# Tuning a minibinder against a TACK group nucleotidyltransferase domain

This site asks a binder to cover greasy leucine, isoleucine and proline side chains that lie among acidic and basic ones. Burying the hydrophobic surface is useful, but any charge buried along with it needs a partner. The target is a nucleotidyltransferase domain-containing protein from the TACK group, and the binder is a helical miniprotein of 66 residues.

Target sequence: MAAGCSLKDSAIEVAEELAQFVSSKLRDVVAVLHGSYARGDFNGWSDVDVLAVVKGPLPQDPLRRLDLVEGCLARAPRVEPIMITLEEFKTLLKKNDPLTLSALGEGVPLVGGLEALLREADI

Starting binder: MFTREEVRAIVEILESLMDEIKSTKDKEEKEAYKAEIKEIIEYLSHDYKYKSLRRQLEYLIFILDD

Predicted structure:
Amino acid sequence: MAAGCSLKDSAIEVAEELAQFVSSKLRDVVAVLHGSYARGDFNGWSDVDVLAVVKGPLPQDPLRRLDLVEGCLARAPRVEPIMITLEEFKTLLKKNDPLTLSALGEGVPLVGGLEALLREADI
Amino acid sequence: MFTREEVRAIVEILESLMDEIKSTKDKEEKEAYKAEIKEIIEYLSHDYKYKSLRRQLEYLIFILDD
């Protein structure tokens, strides 16, 4: 039975393929791996958490955001992408959202750079 | 299992509730709207295909808080 985005099958390689796919559809993307896979304490049941921050516009409708990656998710169901705009990212940081802070503190870059993202967010 | 059309209708209800949160000044009403949204999201999350939608909505709701 066909696996997700990659038959190479490391969770990081799957997350990298999703990040590249998102970057090919949406311009100016910074994507990081976060959660248990970034910390290294994952198991066989853990989701692969990806946070993608997009400088350009995203649909306000969360279902339309999901549509952007539906093809890749069908191949890699363990990957959990969250797609937010740079403005949403700034708001989450100002509110000290724990998952966003964890992504910055322990996130593994997949596309783009966290330092560049922080500079643009004026943090 | 939800059809695409059913999910579309549910998301439109969620968007309306999120708009109410933006316009509501009463803290108790705002919390009631958030609770209703969380129940709807939980209902959707029984379909594995829409698991990622739950997390995306939770972030968007957190952004609207305050």
């Amino acid at each position: 039975m066909a696996a997700g985005c990659s038959l190479k099958d490391s969770a990081i390689e799957v997350a990298e393929e999703l990040a590249q796919f998102v970057s090919s559809k949406l311009r100016d993307v910074v994507a990081v791996l976060h959660g248990s896979y970034a910390r290294g304490d994952f198991n066989g049941w853990s989701d692969v958490d990806v946070l993608a921050v997009v400088k350009g516009p995203l649909p306000q409708d969360p279902l339309r955001r999901l549509d952007l990656v539906e093809g890749c998710l069908a191949r890699a169901p363990r990957v959990e992408p969250i797609m937010i705009t740079l403005e949403e990212f700034k708001t989450l940081l100002k509110k000290n959202d724990p998952l966003t802070l964890s992504a910055l503190g322990e996130g593994v870059p997949l596309v783009g750079g966290l330092e560049a993202l922080l500079r643009e967010a004026d943090i | 299992m939800f059809t695409r059309e059913e999910v579309r209708a549910i998301v439109e209800i969620l968007e309306s509730l999120m708009d109410e949160i933006k316009s509501t000044k009463d803290k108790e009403e705002k919390e009631a709207y958030k609770a209703e949204i969380k129940e709807i999201i939980e209902y959707l999350s029984h379909d594995y295909k829409y698991k990622s939608l739950r997390r995306q909505l939770e972030y968007l709701i957190f952004i609207l808080d305050d």

All structures and outcomes here come from computation, with no measured affinity behind them. Each variant is built on, and compared with, the best design so far. Mutations are always in the binder.

## R8K

R8K leaves the ranking about where it was. In the binder's first helix, Arg8 pairs with target Asp61 and rests against Leu63, but also sits near the like-charged Arg64. Lysine only grazes Leu63, suggesting that the salt bridge is worth little overall. Arginine stays.

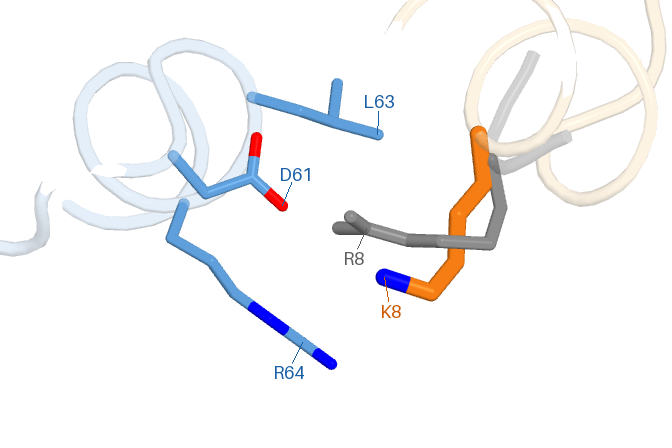
R8K beside target Asp61, Leu63 and Arg64, with the old side chain gray, the new one orange and target residues blue. These views use one predicted model apiece and draw its polar contacts as dashes; the discussion ignores those that don't recur across predictions.

## L57M and F62I

With L57M and F62I, predicted affinity is higher, and both are carried forward. Both sit in the third helix. Met57 covers target Pro62 as leucine did, while Ile62 keeps Leu92 and a backbone hydrogen bond to Lys95 but gives up the ring's packing against Lys95 and Asp97. The first helix also changes its grip: binder Val11, Leu14 and Glu15 engage target Leu63 and Arg64 as Arg4 and Val7 let go. Neither mutation can be credited alone.

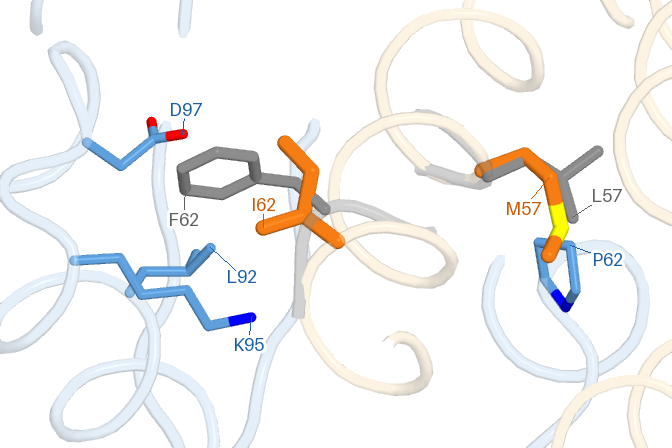
L57M and F62I with target Pro62, Leu92, Lys95 and Asp97.

## I63Y

The modelled interface is essentially unchanged by I63Y. Binder Ile63 touches target Glu88 and Leu92; tyrosine keeps Glu88 and trades Leu92 for Glu87 and Thr91. The exchange appears to be even, and isoleucine remains.

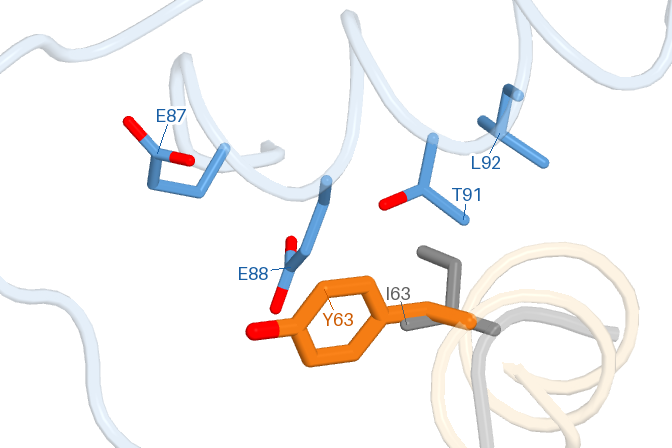
I63Y near target Glu87, Glu88, Thr91 and Leu92.

## K49Y and Y59W

Together, K49Y and Y59W rank lower and are dropped. Binder loop residue 49 exchanges its salt bridge to target Glu70 for contact with Leu73. Trp59 extends tyrosine's hydrophobic reach to target Leu51 and Ile84 and hydrogen bonds to Asp97. The lost bridge, or first-helix contacts lost with Leu63 and Arg64, may outweigh that extra packing.

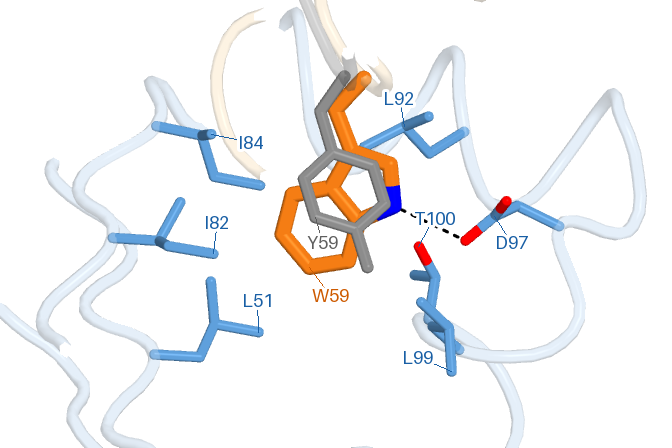
Y59W among target Leu51, Ile82, Ile84, Leu92, Asp97 and Leu99.

## V7G and K22E

V7G with K22E is predicted to destabilize the complex, so neither is kept. Local contacts explain little: binder position 7 still only brushes target Leu63, and position 22 still hydrogen bonds to Gln60. Glycine may loosen the first helix, which loses contacts with target Asp61, Leu63 and Arg64.

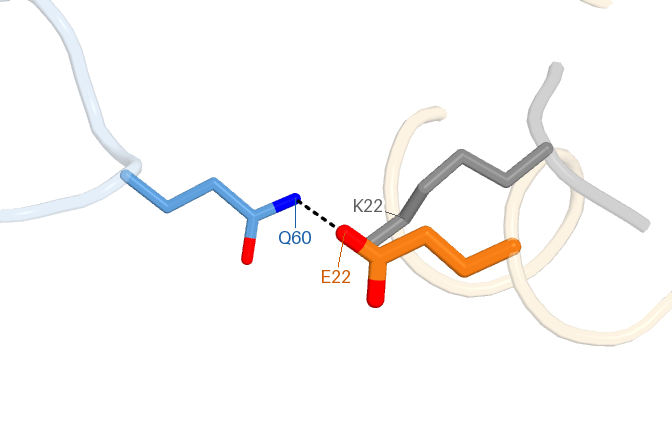
K22E beside target Gln60.

## R55H and Q56F

R55H plus Q56F ranks far worse and is discarded. In the third helix, Arg55 pairs with target Asp49, while Gln56 lies against Pro62 and hydrogen bonds to the Met83 backbone. The variant cannot be placed reliably, so its contacts are unknown. Histidine is mostly uncharged and phenylalanine's ring cannot make that hydrogen bond, so either could be responsible.

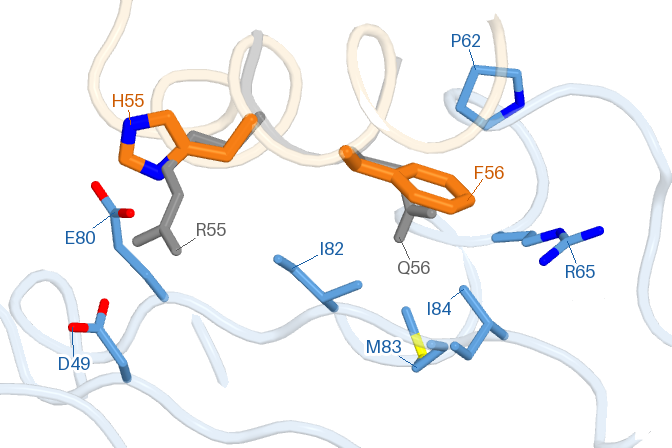
R55H and Q56F near target Asp49, Pro62, Glu80, Ile82 and Met83.

## R8D

The modelled interface improves with R8D, which joins the best design so far. By now binder Arg8 has no consistent partner, whereas aspartate forms a salt bridge with target Arg64, taking over from binder Glu15. Since lysine here changed nothing, reversing the charge beside Arg64 is the likely benefit.

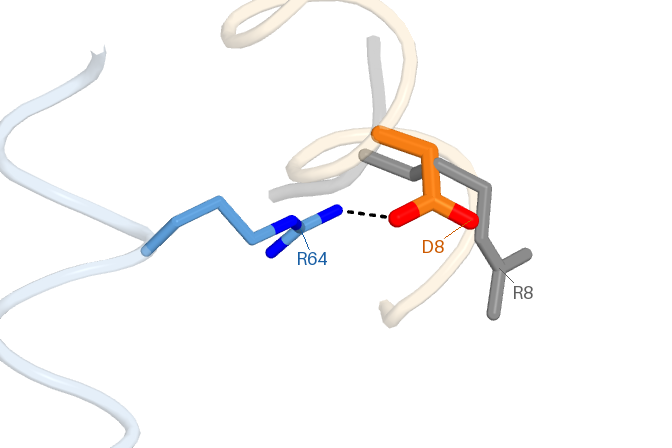
R8D beside target Arg64.

## E15H and K49N

Predicted affinity is much lower with E15H and K49N, and both are rejected. Binder His15 still meets target Asp61 but loses a backbone hydrogen bond with Gln60. Asn49 has no lasting contact where lysine paired with Glu70. That bridge also vanished with K49Y, which hints at its value, though neither variant isolates it.

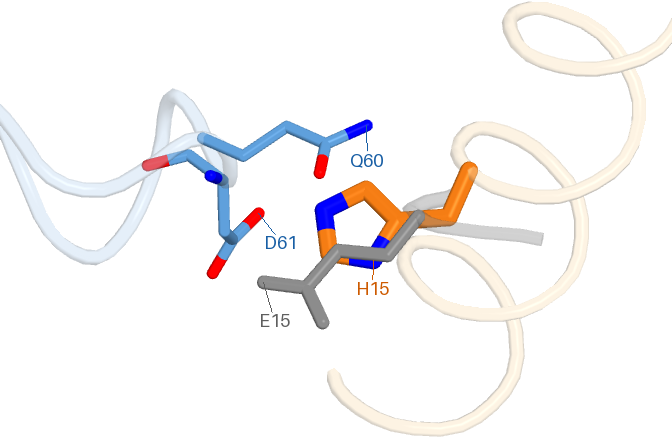
E15H next to target Gln60 and Asp61.

## K22M

K22M makes no real difference to the ranking and is not adopted. Lysine and methionine both just skim target Gln60, so this first-helix position seems peripheral.

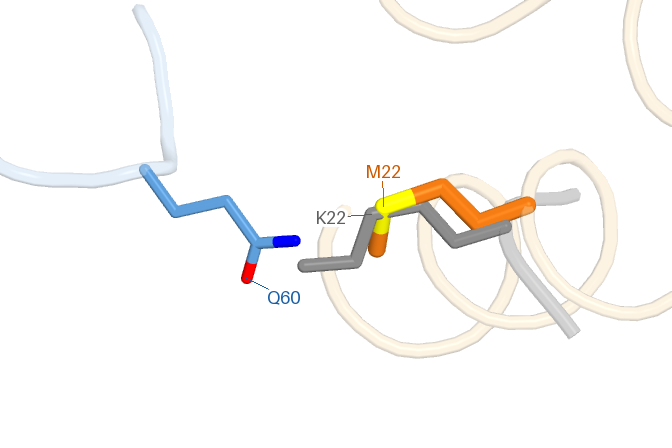
K22M near target Gln60.

## V11Y and Y50W

The pair V11Y and Y50W ranks far lower and is set aside. Binder Val11 nestles against target Asp61, Leu63 and Arg64, while tyrosine reaches Asp61 and Pro62 instead. In the loop, Trp50 keeps Leu63 but loses tyrosine's contact with Leu66. The binder's Asp8 also parts from Arg64, suggesting that added bulk displaces the first helix.

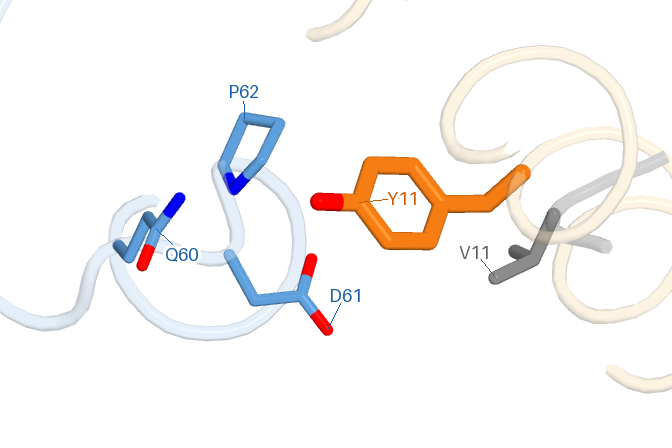
V11Y with target Gln60, Asp61 and Pro62, the old binder overlaid on the new pose.

## Y48K and I63K

Y48K and I63K make the modelled interface deteriorate sharply, and neither stays. Binder Tyr48 lies against target Pro77 and hydrogen bonds to its backbone; lysine does neither. Lys63 gains a salt bridge with Glu88 but leaves Leu92. I63Y lost Leu92 without penalty, so Tyr48 is a plausible suspect, though the new charge at 63 could also contribute.

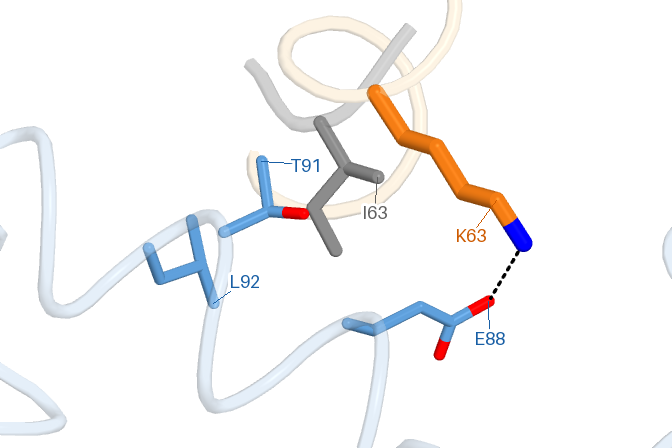
I63K with target Glu88, Thr91 and Leu92.

## M18V and K51Y

Combining M18V and K51Y is predicted to destabilize the complex greatly, so both are abandoned. Binder Val18 touches target Gln60 as methionine did. Lys51, early in the third helix, pairs with target Asp47 and hydrogen bonds to the Pro77 backbone, while tyrosine finds no regular partner. Losing this polar anchor altogether may explain the drop.

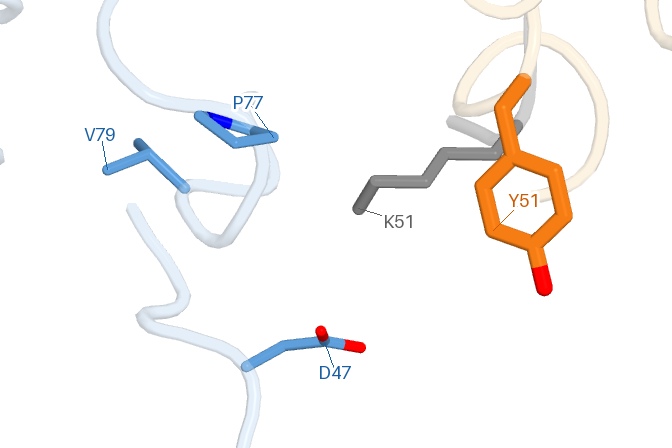
K51Y near target Asp47, Pro77 and Val79.

## K51R and Y59K

K51R with Y59K ranks higher, and both are retained. Binder Arg51 exchanges Asp47 and Pro77 for hydrogen bonds to the backbone of target Ala76 and Val79. Lys59 loses Ile82 but still lies along Leu92 and Leu99, and adds a salt bridge to Asp97. Lysine's hydrocarbon stem and charged tip seem suited to this mixed patch, although the gain belongs to the pair.

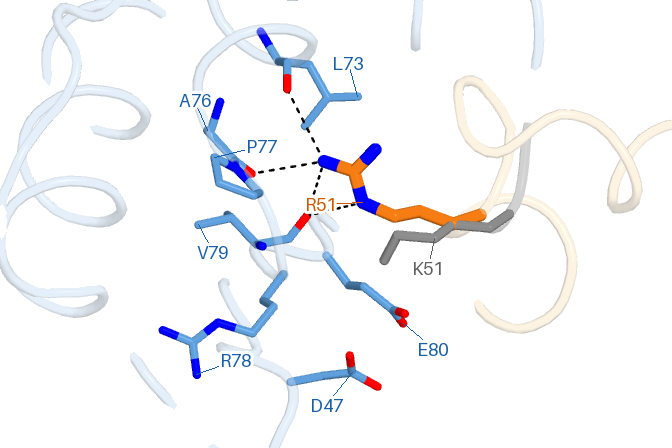
K51R beside target Ala76, Pro77, Val79 and their neighbours.

## R4Y

Predicted affinity holds steady with R4Y. Neither side chain at this early first-helix position keeps a contact with the target, and Arg4 stays.

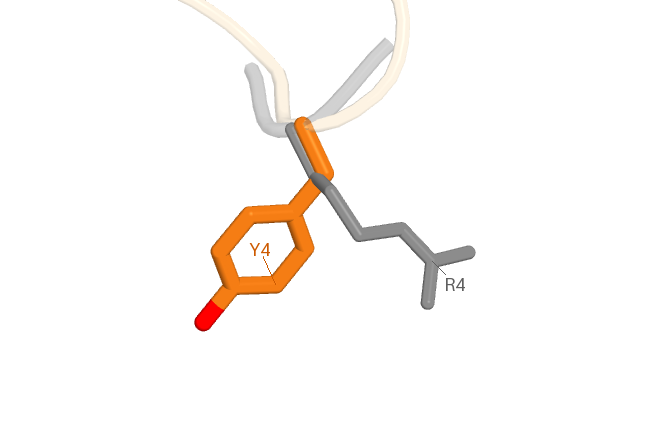
R4Y, with no target residue close enough to draw.

## D66F

D66F ranks about level and is not carried forward. The binder's terminal aspartate touches target Thr91, and phenylalanine adds Lys95. Extra contact at a chain end, which is probably mobile, seems to buy little.

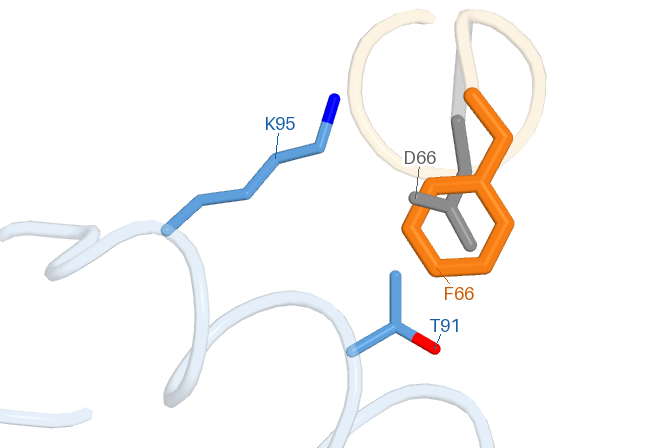
D66F against target Thr91 and Lys95.

## Y50W and L60Y

With Y50W and L60Y, the design ranks much worse, and both are discarded. Binder Trp50 loses target Leu66 and scarcely reaches Leu63. Tyr60 gives up leucine's contact with Pro62 and only grazes Gln60. Both Y50W variants lose Leu66 and fare badly, which casts doubt on tryptophan without separating it from its partners.

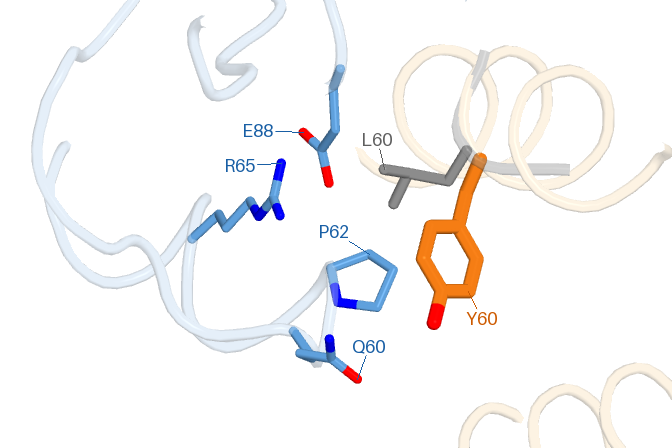
L60Y near target Gln60, Pro62, Arg65 and Glu88.

## R55K and K59Q

R55K and K59Q leave predicted affinity much the same and are not adopted. Binder Lys55 preserves arginine's salt bridges to target Asp49 and Glu80 and adds Asp47. Gln59 keeps Leu92 and Leu99, replacing the Asp97 bridge with hydrogen bonds to Asp97 and Thr100. Each seems to do its predecessor's job, though opposing effects could cancel.

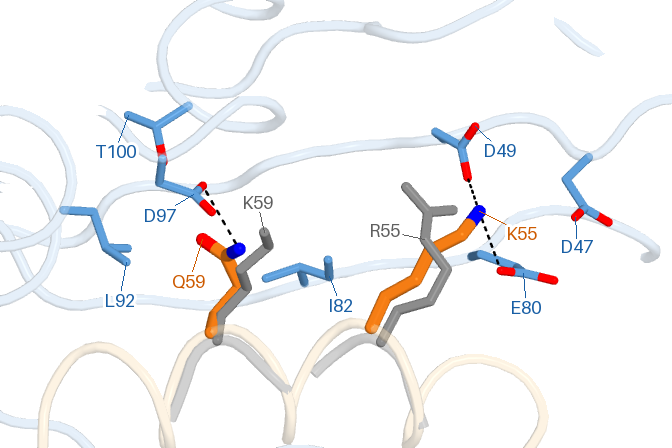
R55K and K59Q with target Asp47, Asp49, Glu80, Asp97 and Thr100.

## D8W and K59M

The modelled interface deteriorates with D8W and K59M, so neither is kept. Binder Trp8 leans on target Arg64 without pairing with its charge. Met59 gains Ile82 and Ile84 but leaves Asp97. Hydrophobic contact apparently fails to repay the lost salt bridges, though the cost cannot be split between them.

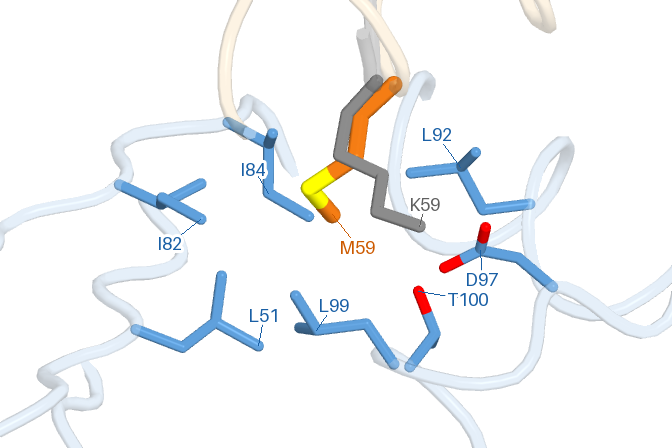
K59M among target Ile82, Ile84, Leu92, Asp97 and Leu99.

## What this target wants from a binder

The best design overall carries R8D, K51R, L57M, Y59K and F62I. It ranks far better than the start, and its interface is predicted with confidence.

Final binder: MFTREEVDAIVEILESLMDEIKSTKDKEEKEAYKAEIKEIIEYLSHDYKYRSLRRQMEKLIIILDD

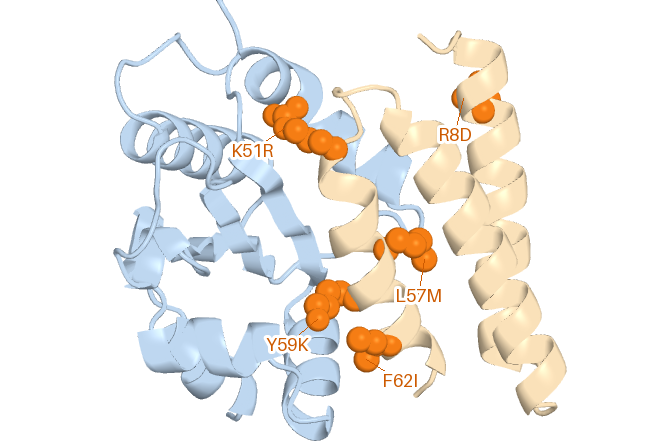
The final complex, with the target pale blue, the binder pale orange and the changed side chains as orange spheres.

The predictions favor a snug hydrophobic cover over target Pro62, Leu63 and Leu66, supplied by binder Ile10, Val11, Tyr50, Leu53, Met57 and Leu60. Binder Ile62 and Ile63 cover a second patch at target Leu92.

Around these patches they favor matched polar groups, most clearly an acid at binder position 8 facing target Arg64. Evidence from paired mutations supports Lys49 for target Glu70, a positive charge at 55 for Asp49 and Glu80, and a long polar side chain at 59 for Asp97. It also supports binder Tyr48, Arg51 and Gln56, which offer hydrogen bonds to the target's backbone.

The predictions discourage larger aromatics at binder positions 11, 50 and 60, glycine in the first helix, and trading polar anchors for hydrophobic bulk, though each warning rests on combined mutations. Changes tried alone at positions 4, 22, 63 and 66 make little predicted difference.